# Redesigning a nanobody against a PH domain-containing protein

The target was a PH domain-containing protein from Rhodobacterales.

Target sequence: MTWDGKKIVGLRDQTVGENAALYEFLLLPEEQVVREFKSVRDCLICTDRRVISIDVQGLRGKKKEFVSIAYASVTAFSVETAGTFDLDSELKIWLSGMGLVQFEFLKGADVMPLISLLSKATIGAK

Starting nanobody, numbered sequentially along the chain: QVQLVESGGGLVQAEGSLRLSCLVSGDVPSPNIMGWYRQAPGKQREFVARIFSTGNTAYADSVRGRFTISKDNSKKTLYLQMGSLQPEDTAVYYCRLQLYNAYWGQGTQVTVSS

Co-folded model of the target and the binder:
Amino acid sequence: MTWDGKKIVGLRDQTVGENAALYEFLLLPEEQVVREFKSVRDCLICTDRRVISIDVQGLRGKKKEFVSIAYASVTAFSVETAGTFDLDSELKIWLSGMGLVQFEFLKGADVMPLISLLSKATIGAK
Amino acid sequence: QVQLVESGGGLVQAEGSLRLSCLVSGDVPSPNIMGWYRQAPGKQREFVARIFSTGNTAYADSVRGRFTISKDNSKKTLYLQMGSLQPEDTAVYYCRLQLYNAYWGQGTQVTVSS
């Protein structure tokens, strides 16, 4: 069985720290949060070391799943953007041994910092 | 724009104490992450302590138990209480605020003499 094909949609920008109650226990002391995004049931936390996907499951969101995706584990990524206009963006990342994960961001979300982190990681620069 | 100004640095004897302050000016969204970093001569800037808007804190191993980060939202001030200071703590200390962008102060010099 693979985690392949998981897709998280409807992500919007959040102020860094907005969702800290959800993720602060996972952070290493020196780990820095760079961006946060959130949809109705999902939260995406981009740090300087990894992306943390928080998938809230069950009734009233009481059951949560946290997935830690190290940038070092990303073998490839793609971004579909519409140039200079505020349009939805789609990010696909391919993970060694885990397959494809997809994120769709709502119009206006600033995904460029995440793209920069992925770019640095996939070419071996830190 | 947001501006951070550190103060409280200076010369102190080993085993002494010092309290740093960081005054935040401008409108800062309430949910945020603030912290202290330091840079010794010839070294890279390193993490010292972090505080979330939730009040939870984290510390570098080298300072845990000796330093305490806190904040006073009414005064828009972040603090670092430093105890049991050692010469190895000598550095320029920087305040940091993380929003969409990271904001840094100018730094305040802490010198610990033996």

All structures and binding changes described here were predicted by computation, not measured.

## Step 1: R50Y, F52P and N56R

The replacements R50Y, F52P and N56R brought a large decline in predicted affinity from the parent, meaning the best design so far.

In the parent's CDR2, R50 hydrogen-bonded to the backbone of target L28, P29 and E31. Binder F52 rested against target A20, E24 and L27, and binder N56 against E24. The variant could not be placed reliably, so its contacts were unknown. Losing both a charged hydrogen-bond donor and an aromatic ring may have been costly.

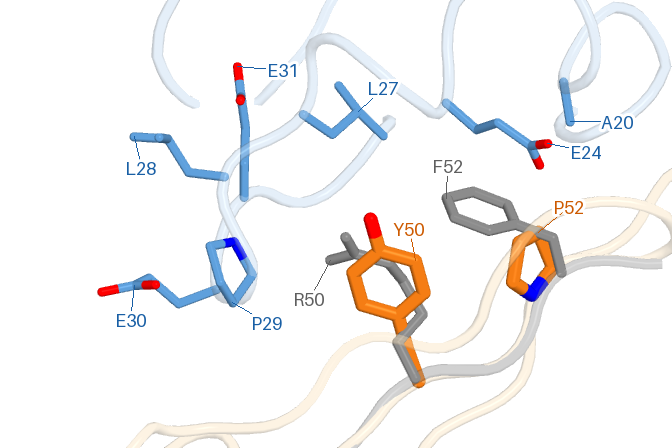
R50Y and F52P overlaid on the parent's pose near target E24 and L27 to E31, with old side chains gray, new ones orange and target residues blue. Only one of the repeated predictions is pictured each time, with dashes for its possible hydrogen bonds; the text follows the consensus of the predictions, so the two can differ.

## Step 2: P31K, Y59S and L99I

The variant carrying P31K, Y59S and L99I was predicted to bind more tightly than the parent, and took its place.

In CDR1, K31 lay against target E18, as proline had, while position 59 stayed peripheral. In CDR3, I99 went beyond leucine's glancing contacts, meeting target T15 and forming a backbone-to-backbone hydrogen bond with V16. Binder P29 also reached target T15, although binder R50 lost its bond to target E31. A closer fit along this target loop may explain the gain.

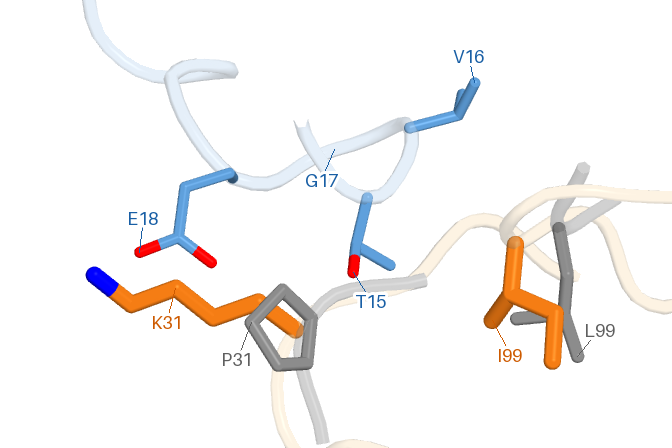
P31K and L99I beside target T15, V16, G17 and E18.

## Step 3: K31Y, R50K and Y100R

With K31Y, R50K and Y100R, predicted binding came out far stronger, and this variant became the parent.

Binder Y31 spread across target T15, G17 and E18, and binder K50 restored the bond to the target's E31 backbone. In CDR3, R100 gave up tyrosine's packing against target Q14 and T15 for salt bridges with D13 and D110. It kept the backbone hydrogen bond to target R35, despite their like charges.

Binder N32 now bonded to the target's V16 backbone, while I99 lost that link. Broader packing and complementary charge plausibly both helped, but no replacement was tested alone.

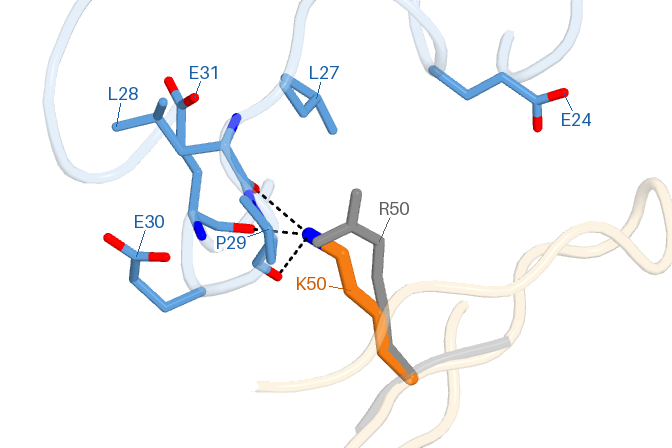
R50K beside target E24 and L27 to E31.

## Step 4: Y31T, R96L and I99R

For Y31T, R96L and I99R, the computed verdict was a greatly impaired binder, so the parent stayed.

Binder T31 reached only target E18, and R99 remained as peripheral as isoleucine. In CDR3, R96 had hydrogen-bonded to target Q32, which leucine's side chain cannot do. Framework Y37 lost its bond to Q32 too. Binder Q98 gained one, but apparently did not compensate.

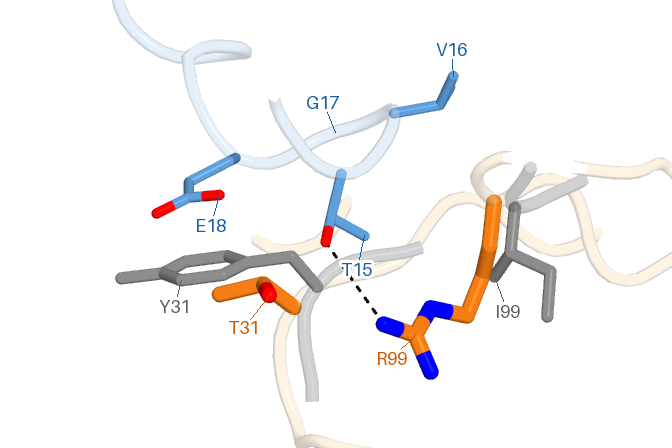
Y31T and I99R near target T15 to E18.

## Step 5: Y31L, K50L and F52T

As a result of Y31L, K50L and F52T, much predicted affinity was lost, and the variant was dropped.

No dependable binding arrangement emerged. Leucine could not supply K50's hydrogen bonds to the target backbone, and threonine offered less surface than F52 for target A20, E24 and L27. The Y31 ring was also gone, leaving several possible causes.

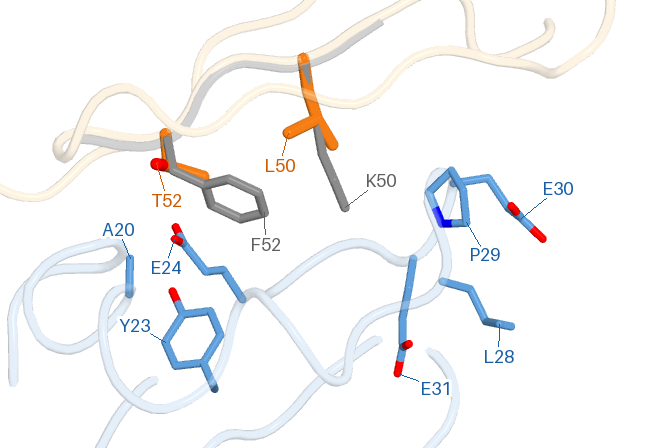
K50L and F52T overlaid on the parent's pose near target A20, E24 and L28 to E31.

## Step 6: F52L, A58G and R100P

For predicted binding, F52L, A58G and R100P were very harmful, and none was kept.

The variant's position on the target was uncertain. Proline lacks both the charge that paired R100 with target D13 and D110 and a backbone NH. Glycine removed the methyl group that binder A58 laid against target P29, and L52, though hydrophobic, lacked phenylalanine's flat face.

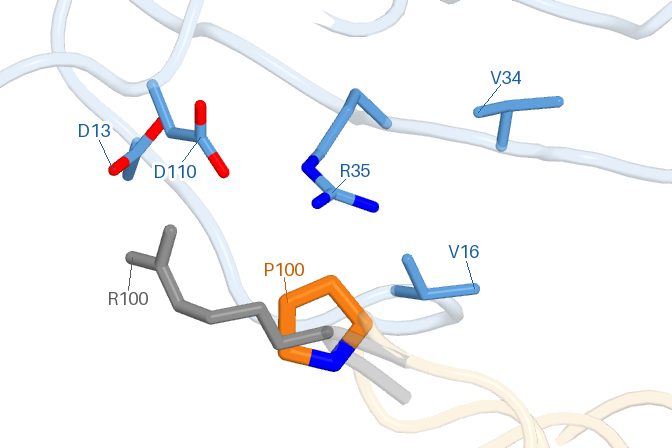
R100P near target D13, R35 and D110.

## Step 7: P29G, I33G and I99V

The replacements P29G, I33G and I99V produced a steep decline in predicted affinity and were discarded.

In the parent's CDR1, P29 touched target T15, and I33 sat against target V16 and V33. The variant had no trustworthy pose. The glycines probably removed hydrophobic packing and loosened the loop, while I99V trimmed a side chain that had made little contact.

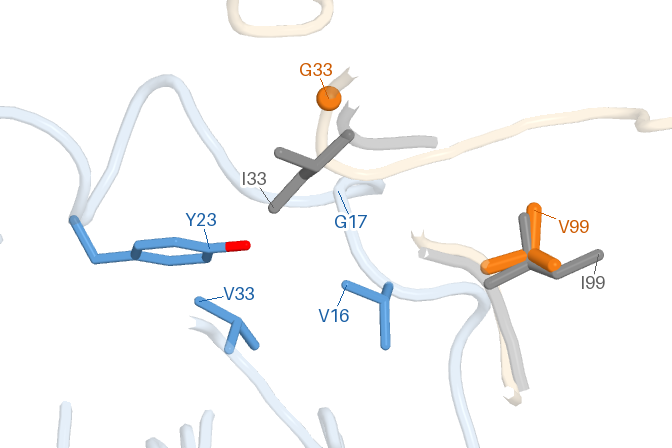
I33G and I99V near target V16, G17, Y23 and V33.

## Step 8: K50R, Q98L and R100G

The variant with K50R, Q98L and R100G was predicted to bind far less tightly, leaving the parent in place.

It could not be positioned with confidence. G100 removed the charge facing target D13 and D110, whereas arginine at 50 had been accommodated earlier. Binder Q98 had only brushed target V16, V33 and V34, so its contacts said little about the effect of leucine.

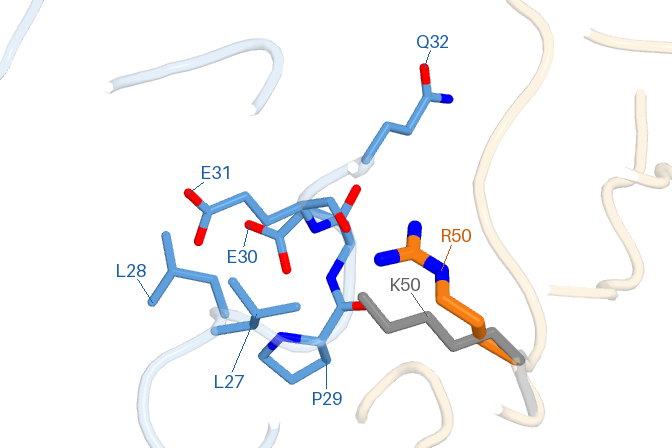
K50R overlaid on the parent's pose beside target L27 to Q32.

## Step 9: I33V, F52V and N56T

With I33V, F52V and N56T, modelled binding came out much weaker, and the parent was retained.

No reliable complex was obtained. The valines shrank binder side chains that had covered target V16, V33, A20 and L27. The shorter T56 may also have missed the hydrogen bond that N56 made to target E24.

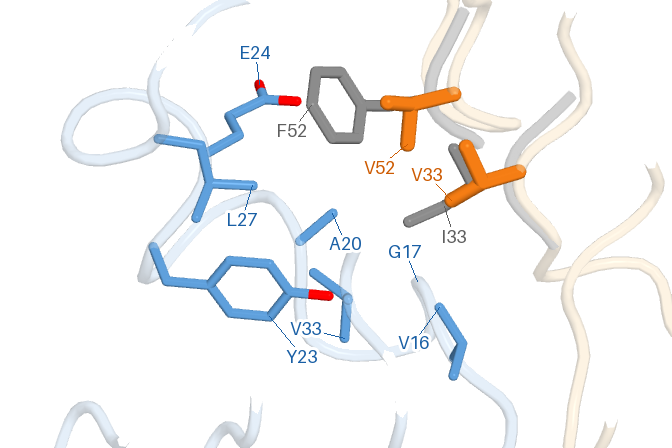
F52V and I33V near target V16, A20, E24, L27 and V33.

## Step 10: Y31N, K50T and I99M

The predicted verdict on Y31N, K50T and I99M was a severely impaired binder, which was set aside.

Its contacts could not be established. Threonine was probably too short to reach the target backbone as K50 had, and asparagine offered less packing surface than Y31. Any contribution from peripheral position 99 was unclear.

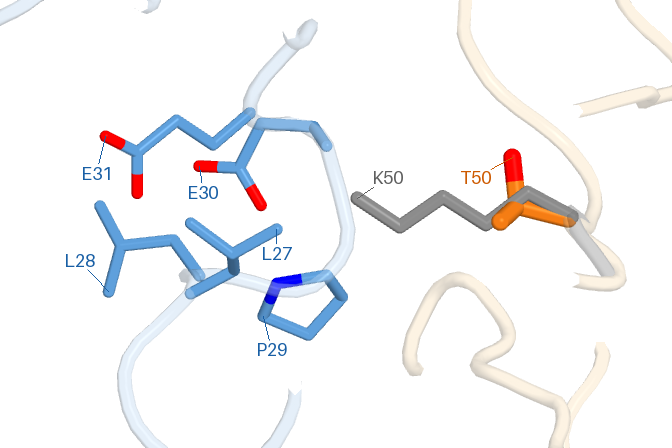
K50T overlaid on the parent's pose beside target L27 to E31.

## Step 11: Y31I, K50R and S59Y

As a result of Y31I, K50R and S59Y, predicted affinity was lost, and the parent stood.

Binder R50 preserved lysine's hydrogen bonds, and Y59 only grazed target P29, as serine had. Binder I31, however, made no lasting contact, and neighbouring N32 changed how it bonded to target V16. The missing tyrosine packing was the likeliest cause.

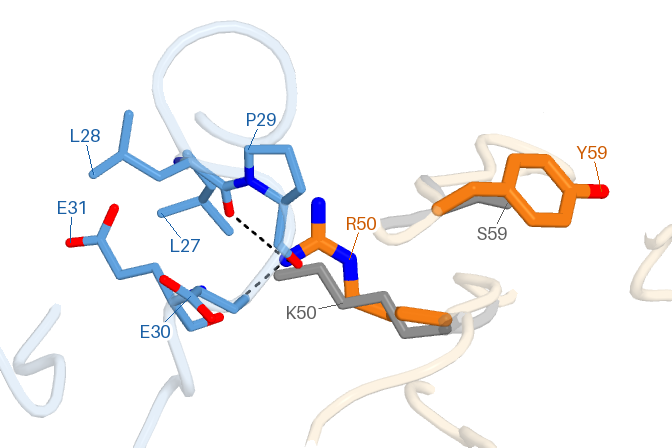
K50R and S59Y near target L27 to E31.

## Step 12: N32D, S53I and R100E

For modelled binding, N32D, S53I and R100E were highly detrimental, and all were rejected.

The variant had no convincing pose. Binder E100 would have put negative charge beside target D13 and D110, probably turning attraction into repulsion. Binder D32 added charge at the backbone link to target V16, and I53 added bulk near target G17.

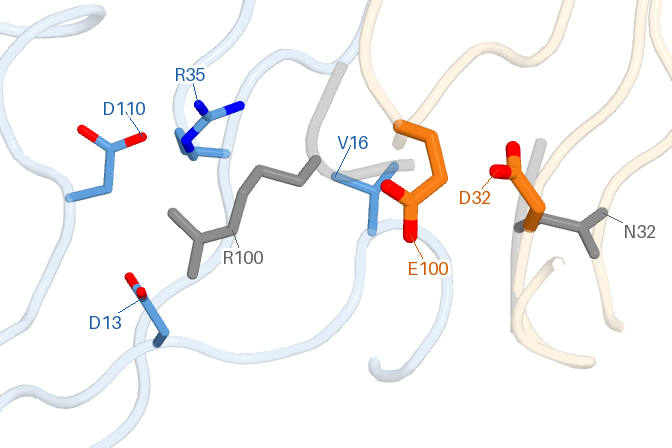
R100E and N32D overlaid on the parent's pose near target D13, V16, R35 and D110.

## Step 13: K50R, T54S and A58S

The replacements K50R, T54S and A58S gave a decline in predicted affinity and were not carried forward.

Binder R50 again held the target backbone. In CDR2, T54 had nestled against target A20, A21 and E24 and hydrogen-bonded to E24, but serine barely reached that glutamate. Binder S58 lost alanine's contact with target P29, and binder Y37 its bond to target Q32. Small nonpolar contacts thus seemed to matter.

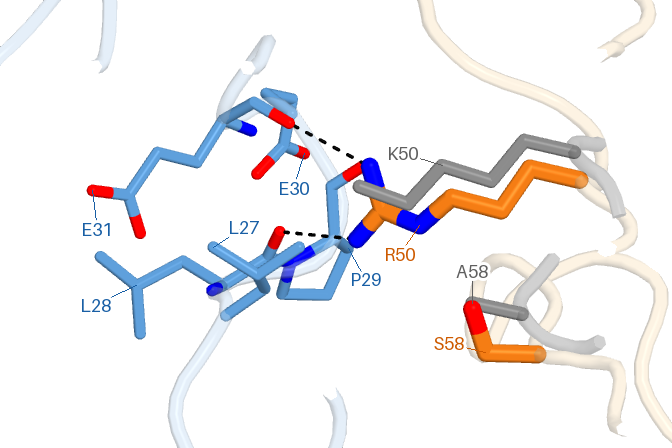
K50R and A58S beside target L27 to E31.

## Step 14: Y31P, T54S and R100Y

The variant bearing Y31P, T54S and R100Y was expected to bind far less tightly, so the parent remained.

Binder P31 touched target G17 and E18 but missed T15, and binder N32 lost its backbone bond to target V16. Binder S54 kept the hydrogen bond to target E24 without threonine's packing. Binder Y100 lay against target D13, Q14 and T15 but could form no salt bridges, a plausible part of the loss.

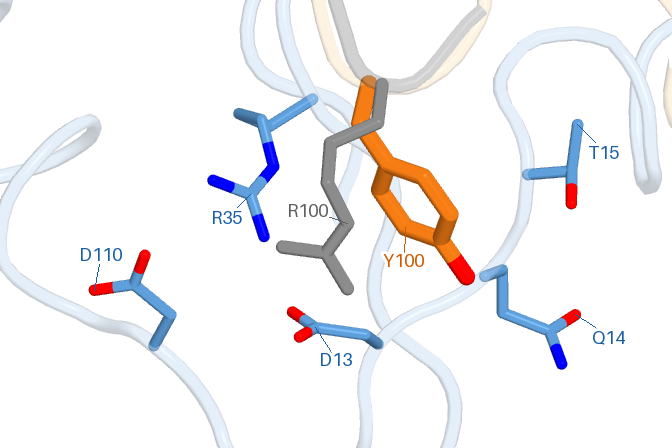
R100Y beside target D13, Q14, T15, R35 and D110.

## Step 15: Y31L, T54S and Q98L

With Y31L, T54S and Q98L, computed binding came out far weaker, and the variant was abandoned.

No credible pose was found. The binder lost the Y31 ring and the T54 methyl group, yet step 14 had retained a pose without either. That cast some suspicion on Q98L, which also appeared in step 8.

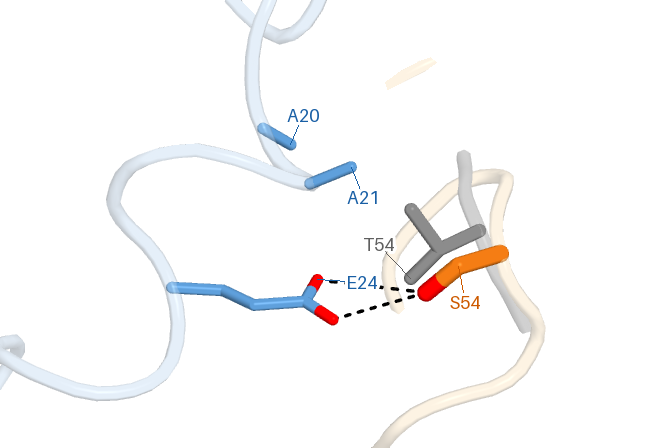
T54S near target A20, A21 and E24.

## Step 16: Y31L, K50R and R100G

For Y31L, K50R and R100G, the predicted verdict was an impaired binder, and the parent was kept.

Binder L31 made no persistent contact, and R50 only skimmed its target loop. Binder G100 retained the backbone bond to target R35 but lost the salt bridges. Even so, this variant held a pose and fared less badly than step 8, from which it differed by having L31 and keeping Q98. This again suggested that leucine suited position 98 poorly.

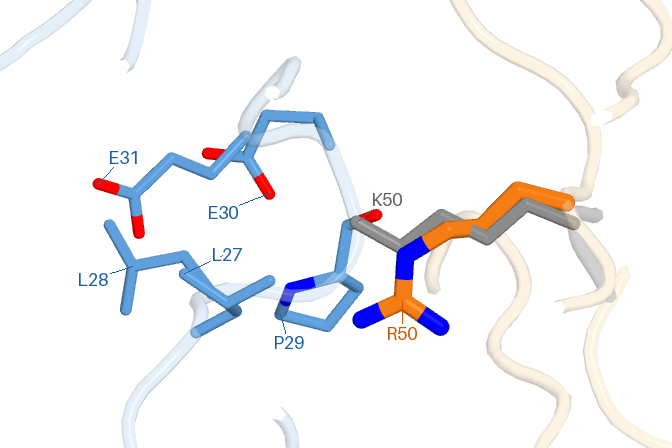
K50R beside target L27 to E31.

## Step 17: I33F, F52I and S59G

As a result of I33F, F52I and S59G, predicted affinity fell sharply, and the parent was unchanged.

Binder F33 extended beyond target V16 and V33 to G17, A20, Y23 and L27. Binder I52 kept only target E24, and position 59 remained marginal. The ring at 33 therefore touched residues that F52 had covered, but apparently could not substitute for it. More contacts did not guarantee a better prediction.

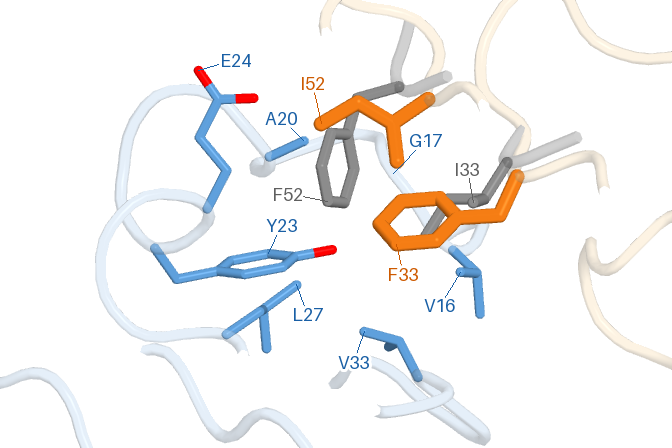
I33F and F52I near target V16, A20, Y23, E24, L27 and V33.

## The final design

The best design came from step 3 and carried P31Y, R50K, Y59S, L99I and Y100R relative to the start. It was predicted to bind far better than the starting nanobody, with moderate confidence in the interface.

Final sequence: QVQLVESGGGLVQAEGSLRLSCLVSGDVPSYNIMGWYRQAPGKQREFVAKIFSTGNTASADSVRGRFTISKDNSKKTLYLQMGSLQPEDTAVYYCRLQIRNAYWGQGTQVTVSS

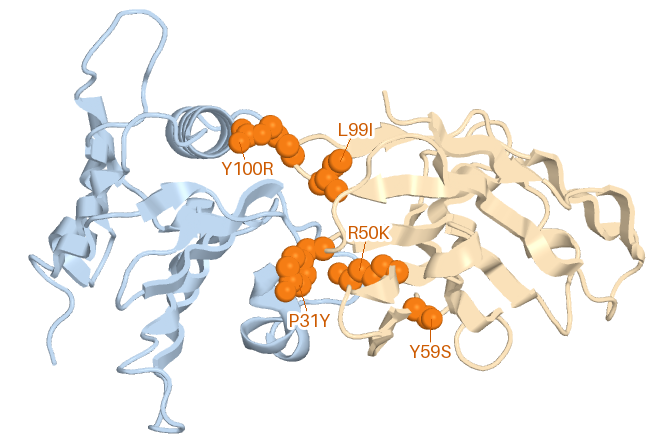
The final complex, with the target pale blue, the binder pale orange and side chains that differ from the start as orange spheres.

## What the predictions favored for this target

Because replacements came in groups, each preference was an inference. The predictions favored tyrosine at binder position 31, across target T15, G17 and E18, and arginine at 100, between target D13 and D110. Position 50 suited a long, positively charged donor for the backbone of target L28, P29 and E31, with lysine in the best design and arginine able to make the same bonds.

Phenylalanine at 52 covered target A20, E24 and L27, and every variant lacking it fared far worse. Binder I33 and A58 supplied nonpolar packing, supported by framework F47 against target P29 and E30. Binder T54 and N56 provided hydrogen bonds to target E24, as Y37 and R96 did to target Q32.

The predictions argued against shrinking the aromatic residues at 31 and 52, putting uncharged side chains at 50, removing or reversing the charge at 100, and introducing glycines into CDR1. Serine at 54 and leucine at 96 or 98 also appeared only in variants predicted to bind more weakly.